Designing a minibinder for an OmpA-like domain

A strand leucine, set between a glutamate and a valine, stands out at this site by offering both a backbone for hydrogen bonds and a greasy side chain to cover. It belongs to the target, an OmpA-like domain-containing protein from Bacteroidota. All structures here are computed, and the effect of each mutation is judged from a model's rating of the interface, without any measurement.

Target sequence: MTGSRNLVLELVPAAVGSSLELPTLIFAQGKYTLLSASYTELNRLARTLDDNPMVNIRLEGHTDNQGNAGLNVKLSEERVAEVKRYLVSRGVAEKRISTVGYGGAKPRASNAQEETRKLNRRVEFTIVK

Starting binder sequence: MATKRVTISEEAYERLLRRLRRRYRRWRRLGEAPGSFRVSVRDVRGRIHRYTFFILRERDGYFALLVRDADGNYYFLRLDKNR

Folding the sequences together gives this model.
């Protein structure tokens, strides 16, 4: 037993049906109000954060490329503020949630057609320290 | 993406546990966020694995972690506490 025993780290992929799945929330054009489907995702996330109290998150806000770039930064900030307000109302400590708004600077999908452009109108989540 | 198994010495495993226990104690006692930390783990074949560990929770008998590898892939890891 004197240090000769080997142990296995079993790393289970987090992206496959994991208990800590971080959603992407989609928004209507020009809006920061939460859609009904977003509430379902956020309620699940709040429970996950309650179950994992040592986890902090960052909310990253985005728009498509339509309209004024400066106003889009403001809109993306409003989106993350709305999401944060909801999570806090569900019992997540405010200090566990940081926010940033990128406006249209970080598209995830093509802005050429509405079918893909709508995917850029979103809030993403990142696990932080 | 398949489950990855990395075999390490008991000594390397105990070093990880000591780091986790220290961060957990600070979080519990002082309210300090446990943060993430980078770990280089040598497996029994001599290969070096570089990870970022995020502590999710502490439970009786184990720590639950989120682990990011060098390629940006995320994994869950349960680290059982030794006696």
């Amino acid at each position: 037993m004197t240090g000769s025993r080997n142990l296995v780290l079993e790393l289970v992929p987090a992206a496959v049906g994991s208990s800590l799945e971080l959603p992407t929330l989609i928004f209507a054009q020009g809006k920061y109000t939460l859609l009904s489907a977003s509430y379902t995702e956020l309620n699940r996330l709040a429970r996950t954060l309650d179950d994992n109290p040592m986890v902090n998150i960052r909310l990253e806000g985005h728009t498509d490329n339509q309209g004024n770039a400066g106003l889009n930064v403001k809109l993306s900030e409003e989106r993350v503020a709305e999401v944060k307000r909801y999570l806090v109302s569900r019992g997540v400590a405010e200090k566990r949630i940081s926010t940033v708004g990128y406006g249209g600077a970080k598209p995830r999908a093509s802005n050429a057609q509405e079918e893909t452009r709508k995917l850029n109108r979103r809030v993403e989540f990142t696990i932080v320290k | 993406m398949a489950t990855k198994r990395v075999t390490i010495s008991e000594e390397a495993y105990e070093r990880l546990l000591r780091r986790l226990r220290r961060r957990y104690r600070r979080w519990r006692r002082l309210g300090e966020a446990p943060g993430s930390f980078r770990v280089s783990v040598r497996d029994v074949r001599g290969r070096i694995h570089r990870y970022t560990f995020f502590i999710l929770r502490e439970r009786d008998g184990y720590f639950a972690l989120l682990v990011r590898d060098a390629d940006g892939n995320y994994y869950f890891l349960r680290l059982d506490k030794n006696r």

The 83-residue starting binder runs its first residues alongside the target's L7 to L11, while its own later strands meet the region around the target's V12, L20 and I127. Mutations are always in the binder. Each mutant is compared with the baseline, the leading design at that point.

1. What follows from A to Y at position 2 and K to R at position 4, in the opening loop? Predicted binding is unchanged, and the baseline stays. The tyrosine only grazes the target's L11 and P13. Arginine keeps lysine's contact and backbone hydrogen bond with target L11, a bond that needs no particular side chain.

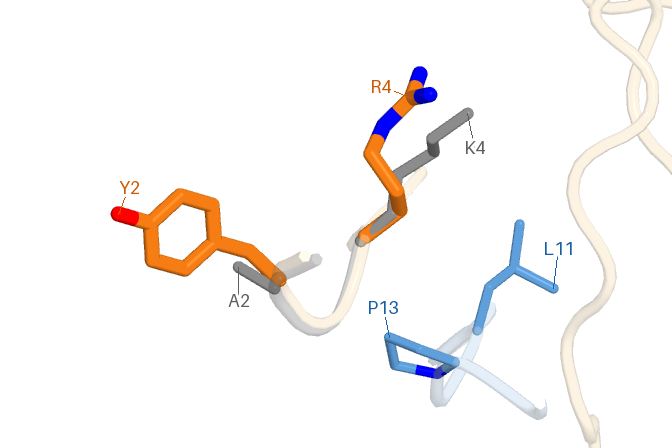
A to Y at position 2 and K to R at position 4 near target L11 and P13, with old side chains gray, new ones orange and target residues blue. In every panel, a dashed line is a polar contact in that particular model; the discussion ignores those that don't recur across predictions.

2. How does E to D at position 10, in the first helix, fare with E to L at position 58, in the third strand? The mutant comes out behind in the prediction and is dropped. Binder E10 has a backbone hydrogen bond and a salt bridge with target R5 and touches target L7, while binder E58 has no lasting contact. The mutant cannot be placed reliably, so neither mutation can be singled out.

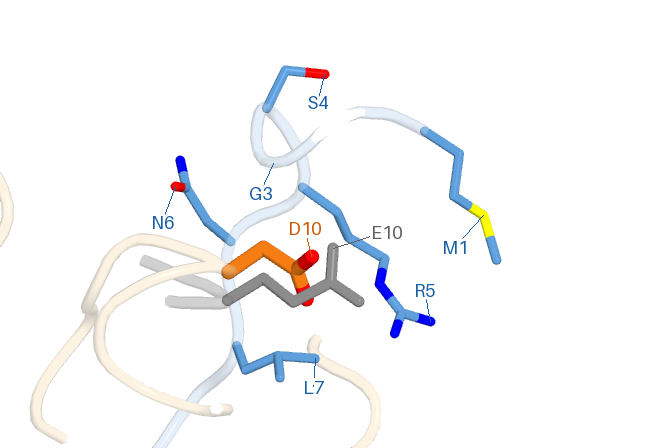
E to D at position 10, overlaid on the earlier pose near target S4, R5, N6 and L7.

3. What about L to M at position 66 and Y to E at position 75, in the fourth and fifth strands? Predicted binding is reduced, so both are discarded. In the baseline, L66 rests against target I127, and Y75 covers target L11, V12 and P13. A charge may suit that nonpolar patch poorly, but the mutant's pose is uncertain and the methionine could also matter.

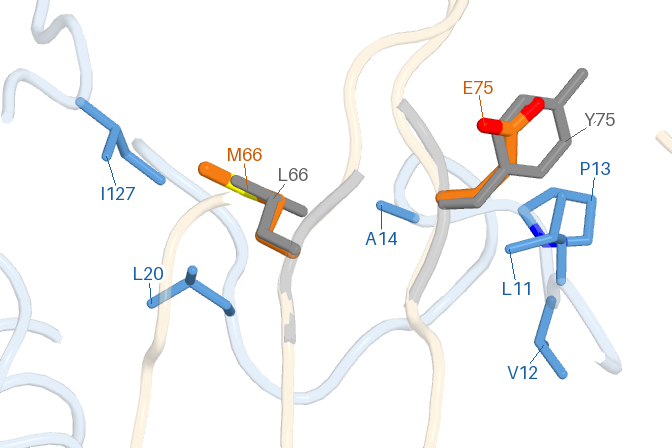
L to M at position 66 and Y to E at position 75, overlaid on the earlier pose near target L11, V12, P13 and I127.

4. Does the fifth strand respond to L to F at position 77 and L to M at position 79? The prediction stays level, and neither is kept. Phenylalanine retains leucine's contacts with target L9 and L11 but loses target E10, and methionine gives up a faint touch on L9. Elsewhere, binder R57 reaches target L20 as binder L16 leaves L9, perhaps an even trade.

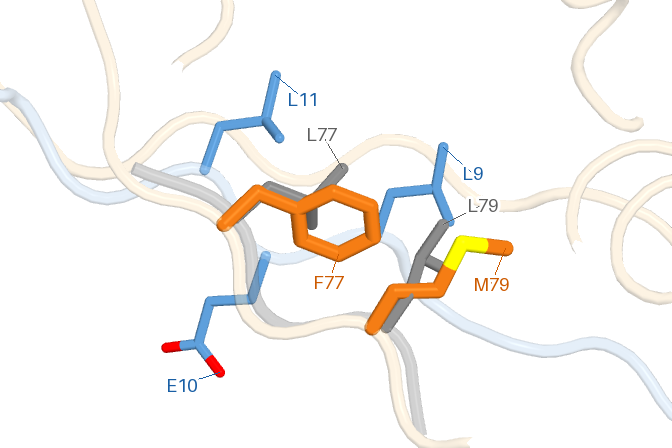
L to F at position 77 and L to M at position 79 beside target L9, E10 and L11.

5. What does E to V at position 58, in the third strand, do alone? Predicted binding holds steady, and the baseline stands. The glutamate has no regular partner, and valine merely brushes target M54. This charge seems dispensable, which shifts suspicion in mutant 2 toward the aspartate, though leucine at 58 is untested alone.

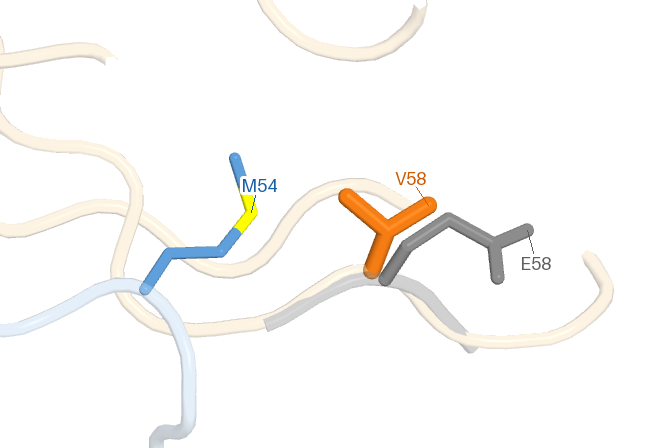
E to V at position 58 beside target M54.

6. And I to Y at position 55, in the same strand? This mutant comes out ahead in the prediction and becomes the baseline. Isoleucine makes no consistent contact, whereas the longer tyrosine just reaches the target's helix at R44 and T48. The gain belongs to this lone mutation, although such faint contacts do not fully explain it.

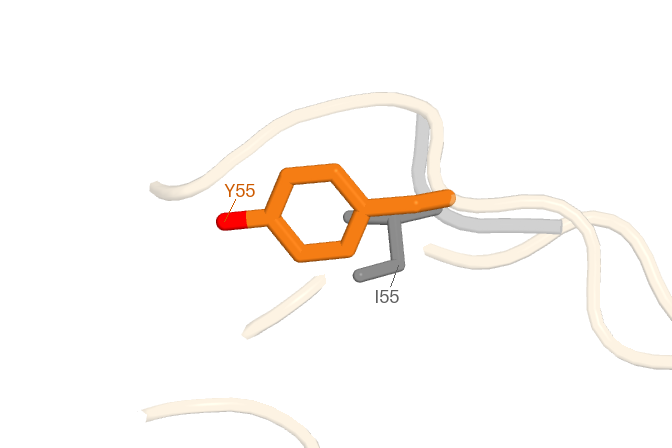
I to Y at position 55, with no target residue near enough to be drawn.

7. What happens with V to Q at position 44, in a loop, and L to N at position 66, in the fourth strand? Predicted binding is greatly reduced, and the pair is rejected. Binder V44 only skims target N6, while L66 lies against target I127. No dependable pose emerges. Losing a hydrophobic partner for I127 is a plausible cause, but the glutamine is not ruled out.

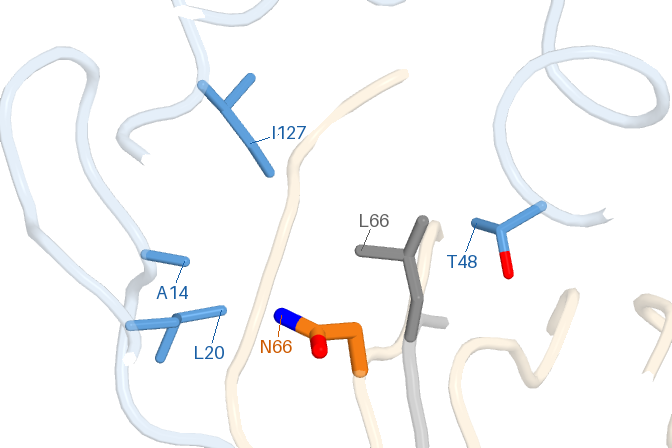
L to N at position 66 near target A14, L20, T48 and I127.

8. How do V to P at position 6 and V to L at position 44, both in loops, combine with F to L at position 54, in the third strand? Predicted binding is improved, and all three carry forward. Proline keeps the backbone hydrogen bond to target L9 and adds nonpolar contact with L9 and L11. Binder L44 sits more fully against target N6. Binder L54 still touches target N52, and a backbone hydrogen bond to target T48 replaces phenylalanine's packing there. The credit cannot be divided.

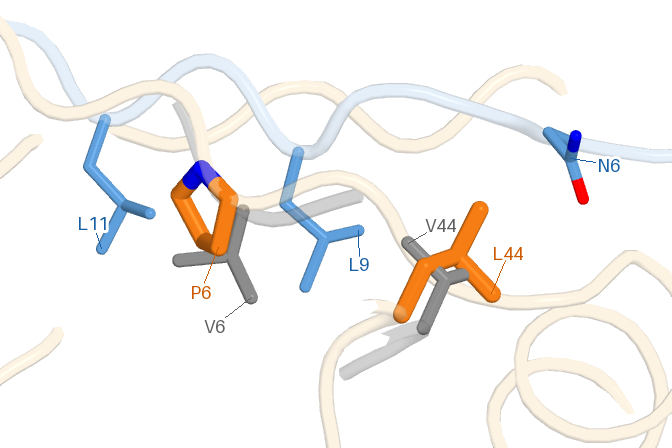
V to P at position 6 and V to L at position 44 beside target N6, L9 and L11.

9. Where does A to P at position 33, in a loop, lead with L to A at position 65, in the fourth strand? The mutant comes out ahead in the prediction and takes over as baseline. Like alanine, proline touches target R44 and R47 and makes a backbone hydrogen bond to R47. Position 65 only grazes target L20 either way. Proline may stiffen the loop, but the contacts leave the gain unexplained.

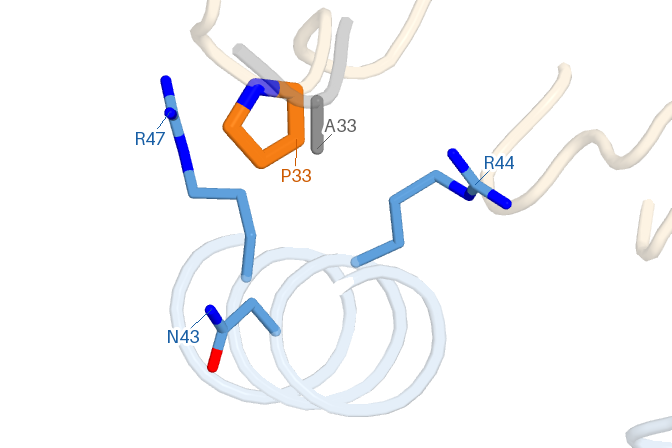
A to P at position 33 beside target N43, R44 and R47.

10. What comes of T to S at position 3, in the opening loop, and Y to L at position 55, in the third strand? Predicted binding is reduced, and the baseline is retained. By now binder Y55 nestles among target L20, R44, L45, T48 and F125 and hydrogen bonds to target E41. Leucine has no hydroxyl for that bond and keeps only R44, L45 and F125. Serine also loosens threonine's contact with target E10 and V12, so both mutations may contribute.

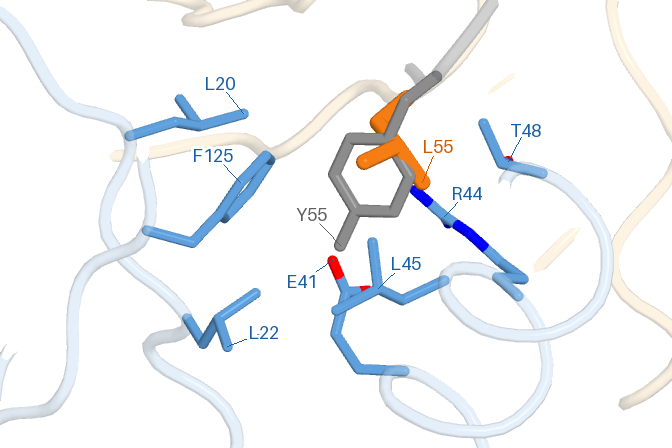
Y to L at position 55 among target L20, L22, E41, R44, L45, T48 and F125.

11. How does the prediction treat R to V at position 57 and Y to T at position 75, in the third and fifth strands? It shows no real difference, and neither is adopted. Valine loses arginine's hydrogen bond to the backbone of target E21, but keeps target P23 and adds L20. Threonine still covers target L11 and V12, though not P13. Binder K4 loses its backbone bond to L11, perhaps offset by new packing on target L20 and L22.

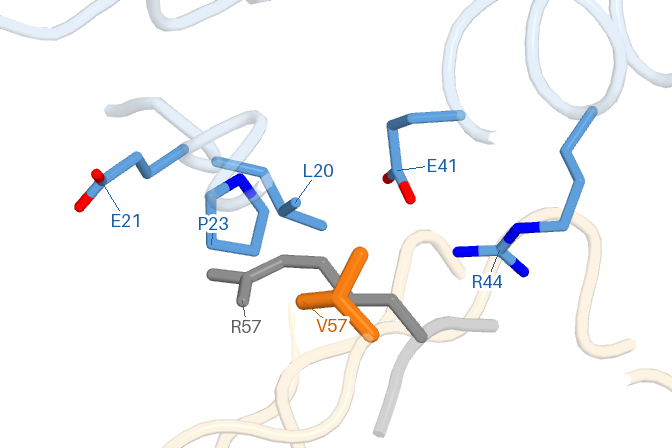
R to V at position 57 near target L20, E21, P23, E41 and R44.

12. What is the effect of P to V at loop position 6, with R to N at position 59 and Y to F at position 75 in the strands? Predicted binding is unchanged, as is the baseline. Valine keeps the backbone bond to target L9 without proline's packing, and asparagine gives up a salt bridge with target E21. Phenylalanine covers target L11, V12 and P13 as tyrosine does. Neither the proline, the salt bridge nor the hydroxyl appears essential.

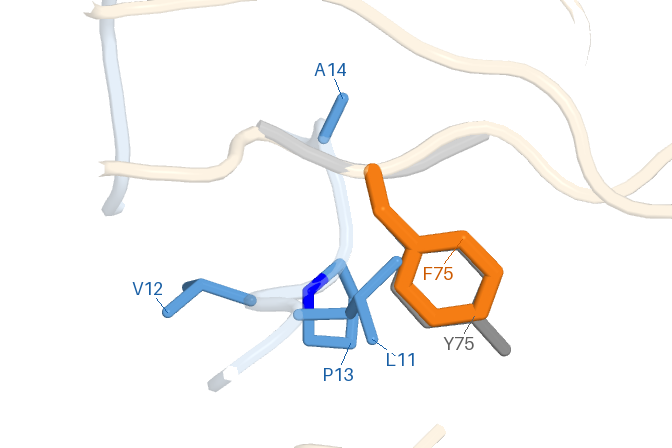
Y to F at position 75 beside target L11, V12, P13 and A14.

13. What about F to W at position 76, in the fifth strand, and R to K at position 83, at the chain's end? The mutant comes out far behind in the prediction and is set aside. Tryptophan keeps phenylalanine's backbone bond to target V12 and its contacts with target A14, S18, S19, L20 and T126, adding F125 and a hydrogen bond to the S18 backbone. Position 83 loses target L7 but trades a like-charge approach to target R5 for a backbone hydrogen bond. These contacts do not explain the drop, though the larger ring may strain the fit.

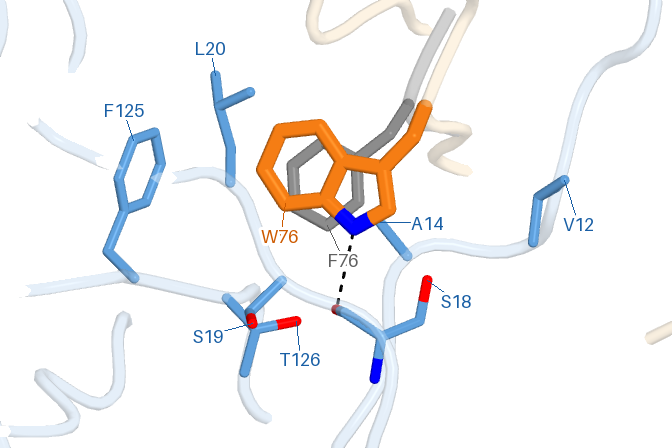
F to W at position 76 among target V12, A14, S18, S19, L20, F125 and T126.

14. Do E to T at position 10, in the first helix, and R to M at position 59, in the third strand, shift the result? Predicted binding is about the same, so the baseline continues. Threonine preserves the hydrogen bonds to the backbone of target R5, suggesting that position 10 needs no negative charge. Methionine exchanges the salt bridge with target E21 for nonpolar contact with target P23.

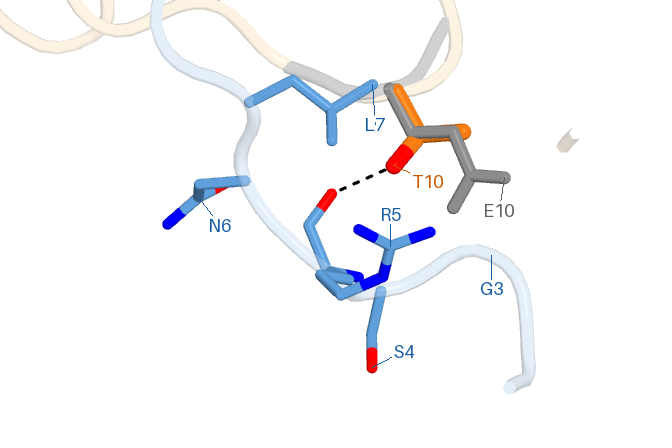
E to T at position 10 near target S4, R5, N6 and L7.

15. How does L to V at loop position 44 pair with Y to F at position 75, in the fifth strand? The prediction is level, and the pair is not kept. Valine meets target N6 as leucine does, and phenylalanine again covers target L11, V12 and P13. With mutant 12, this hints that position 54 matters in mutant 8, without isolating it.

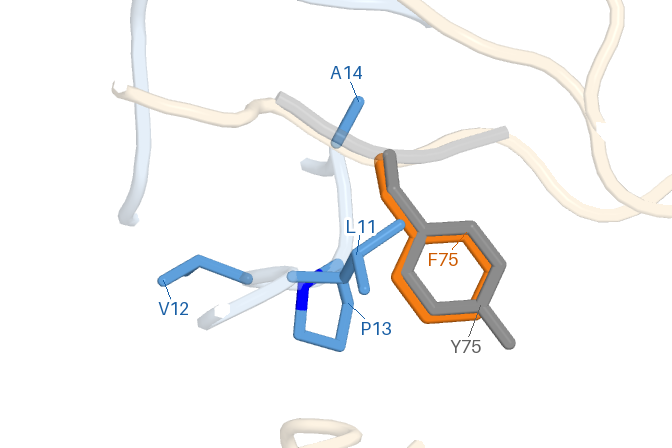
Y to F at position 75 next to target L11, V12, P13 and A14.

16. What follows E to R at position 11, in the first helix, and Y to W at position 75, in the fifth strand? Predicted binding is unchanged, and neither carries forward. The charge reversal removes only a glancing contact with target S4. Tryptophan spans the same target L11, V12 and P13 as tyrosine, so this patch seems to accept rings of different sizes.

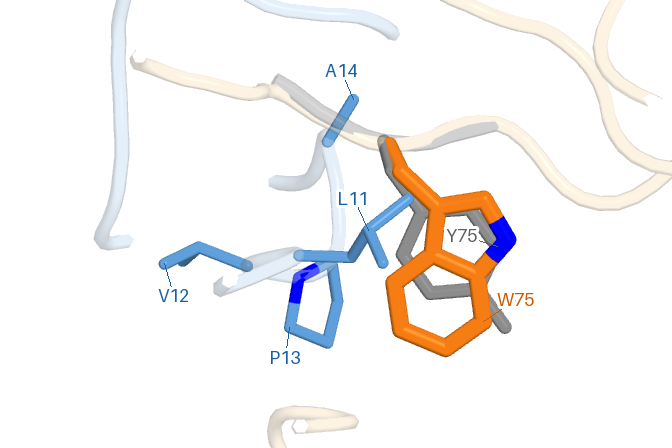
Y to W at position 75 beside target L11, V12, P13 and A14.

17. How do Y to H at position 24 and W to E at position 27, both in the first helix, fare? Predicted binding is improved, and the mutant becomes the baseline. Tryptophan leans against target R44, whereas glutamate forms a salt bridge with it. Histidine loses tyrosine's slight touch on R44, and binder Y55 gains target L22. Charge pairing is a likely reason, although the mutations are not tested apart.

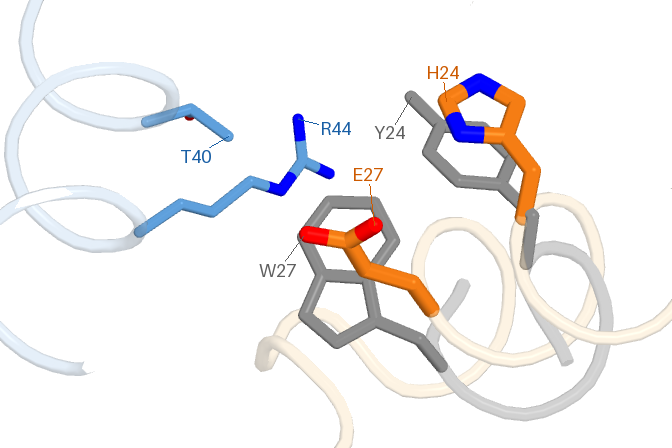
Y to H at position 24 and W to E at position 27 near target T40 and R44.

That mutant is the best design overall, combining the mutations of mutants 6, 8, 9 and 17. It comes out far ahead of the start in the prediction, with a confidently modelled interface.

Final binder sequence: MATKRPTISEEAYERLLRRLRRRHRRERRLGEPPGSFRVSVRDLRGRIHRYTFLYLRERDGYFAALVRDADGNYYFLRLDKNR

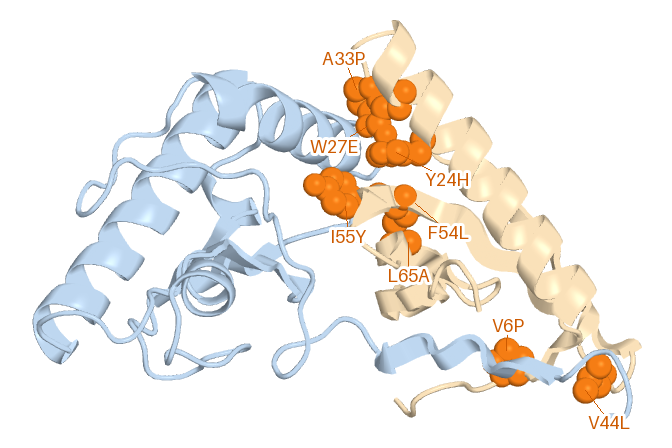
The final complex, with the target pale blue, the binder pale orange and side chains that differ from the start as orange spheres.

For this target, the predictions favor backbone pairing from binder positions 4, 6, 8, 10, 74 and 76 to the target's R5 to A14 stretch, with hydrophobic cover for its L9 and L11. They favor tyrosine at binder position 55, whose ring meets target L20, L22, L45 and F125 and which hydrogen bonds to target E41. They also favor keeping binder F76 against target L20 and binder L66 against target I127. With less certainty, they favor glutamate at 27 opposite target R44, proline at 33 and leucine at 54. Binder position 75 accepts several uncharged side chains, and the charges at 11, 58 and 59 seem optional.

The changes to avoid, each seen only alongside another mutation, are leucine at 55, methionine or asparagine at 66, glutamate at 75, tryptophan at 76 and aspartate at 10. Extra contacts alone do not ensure better predicted binding.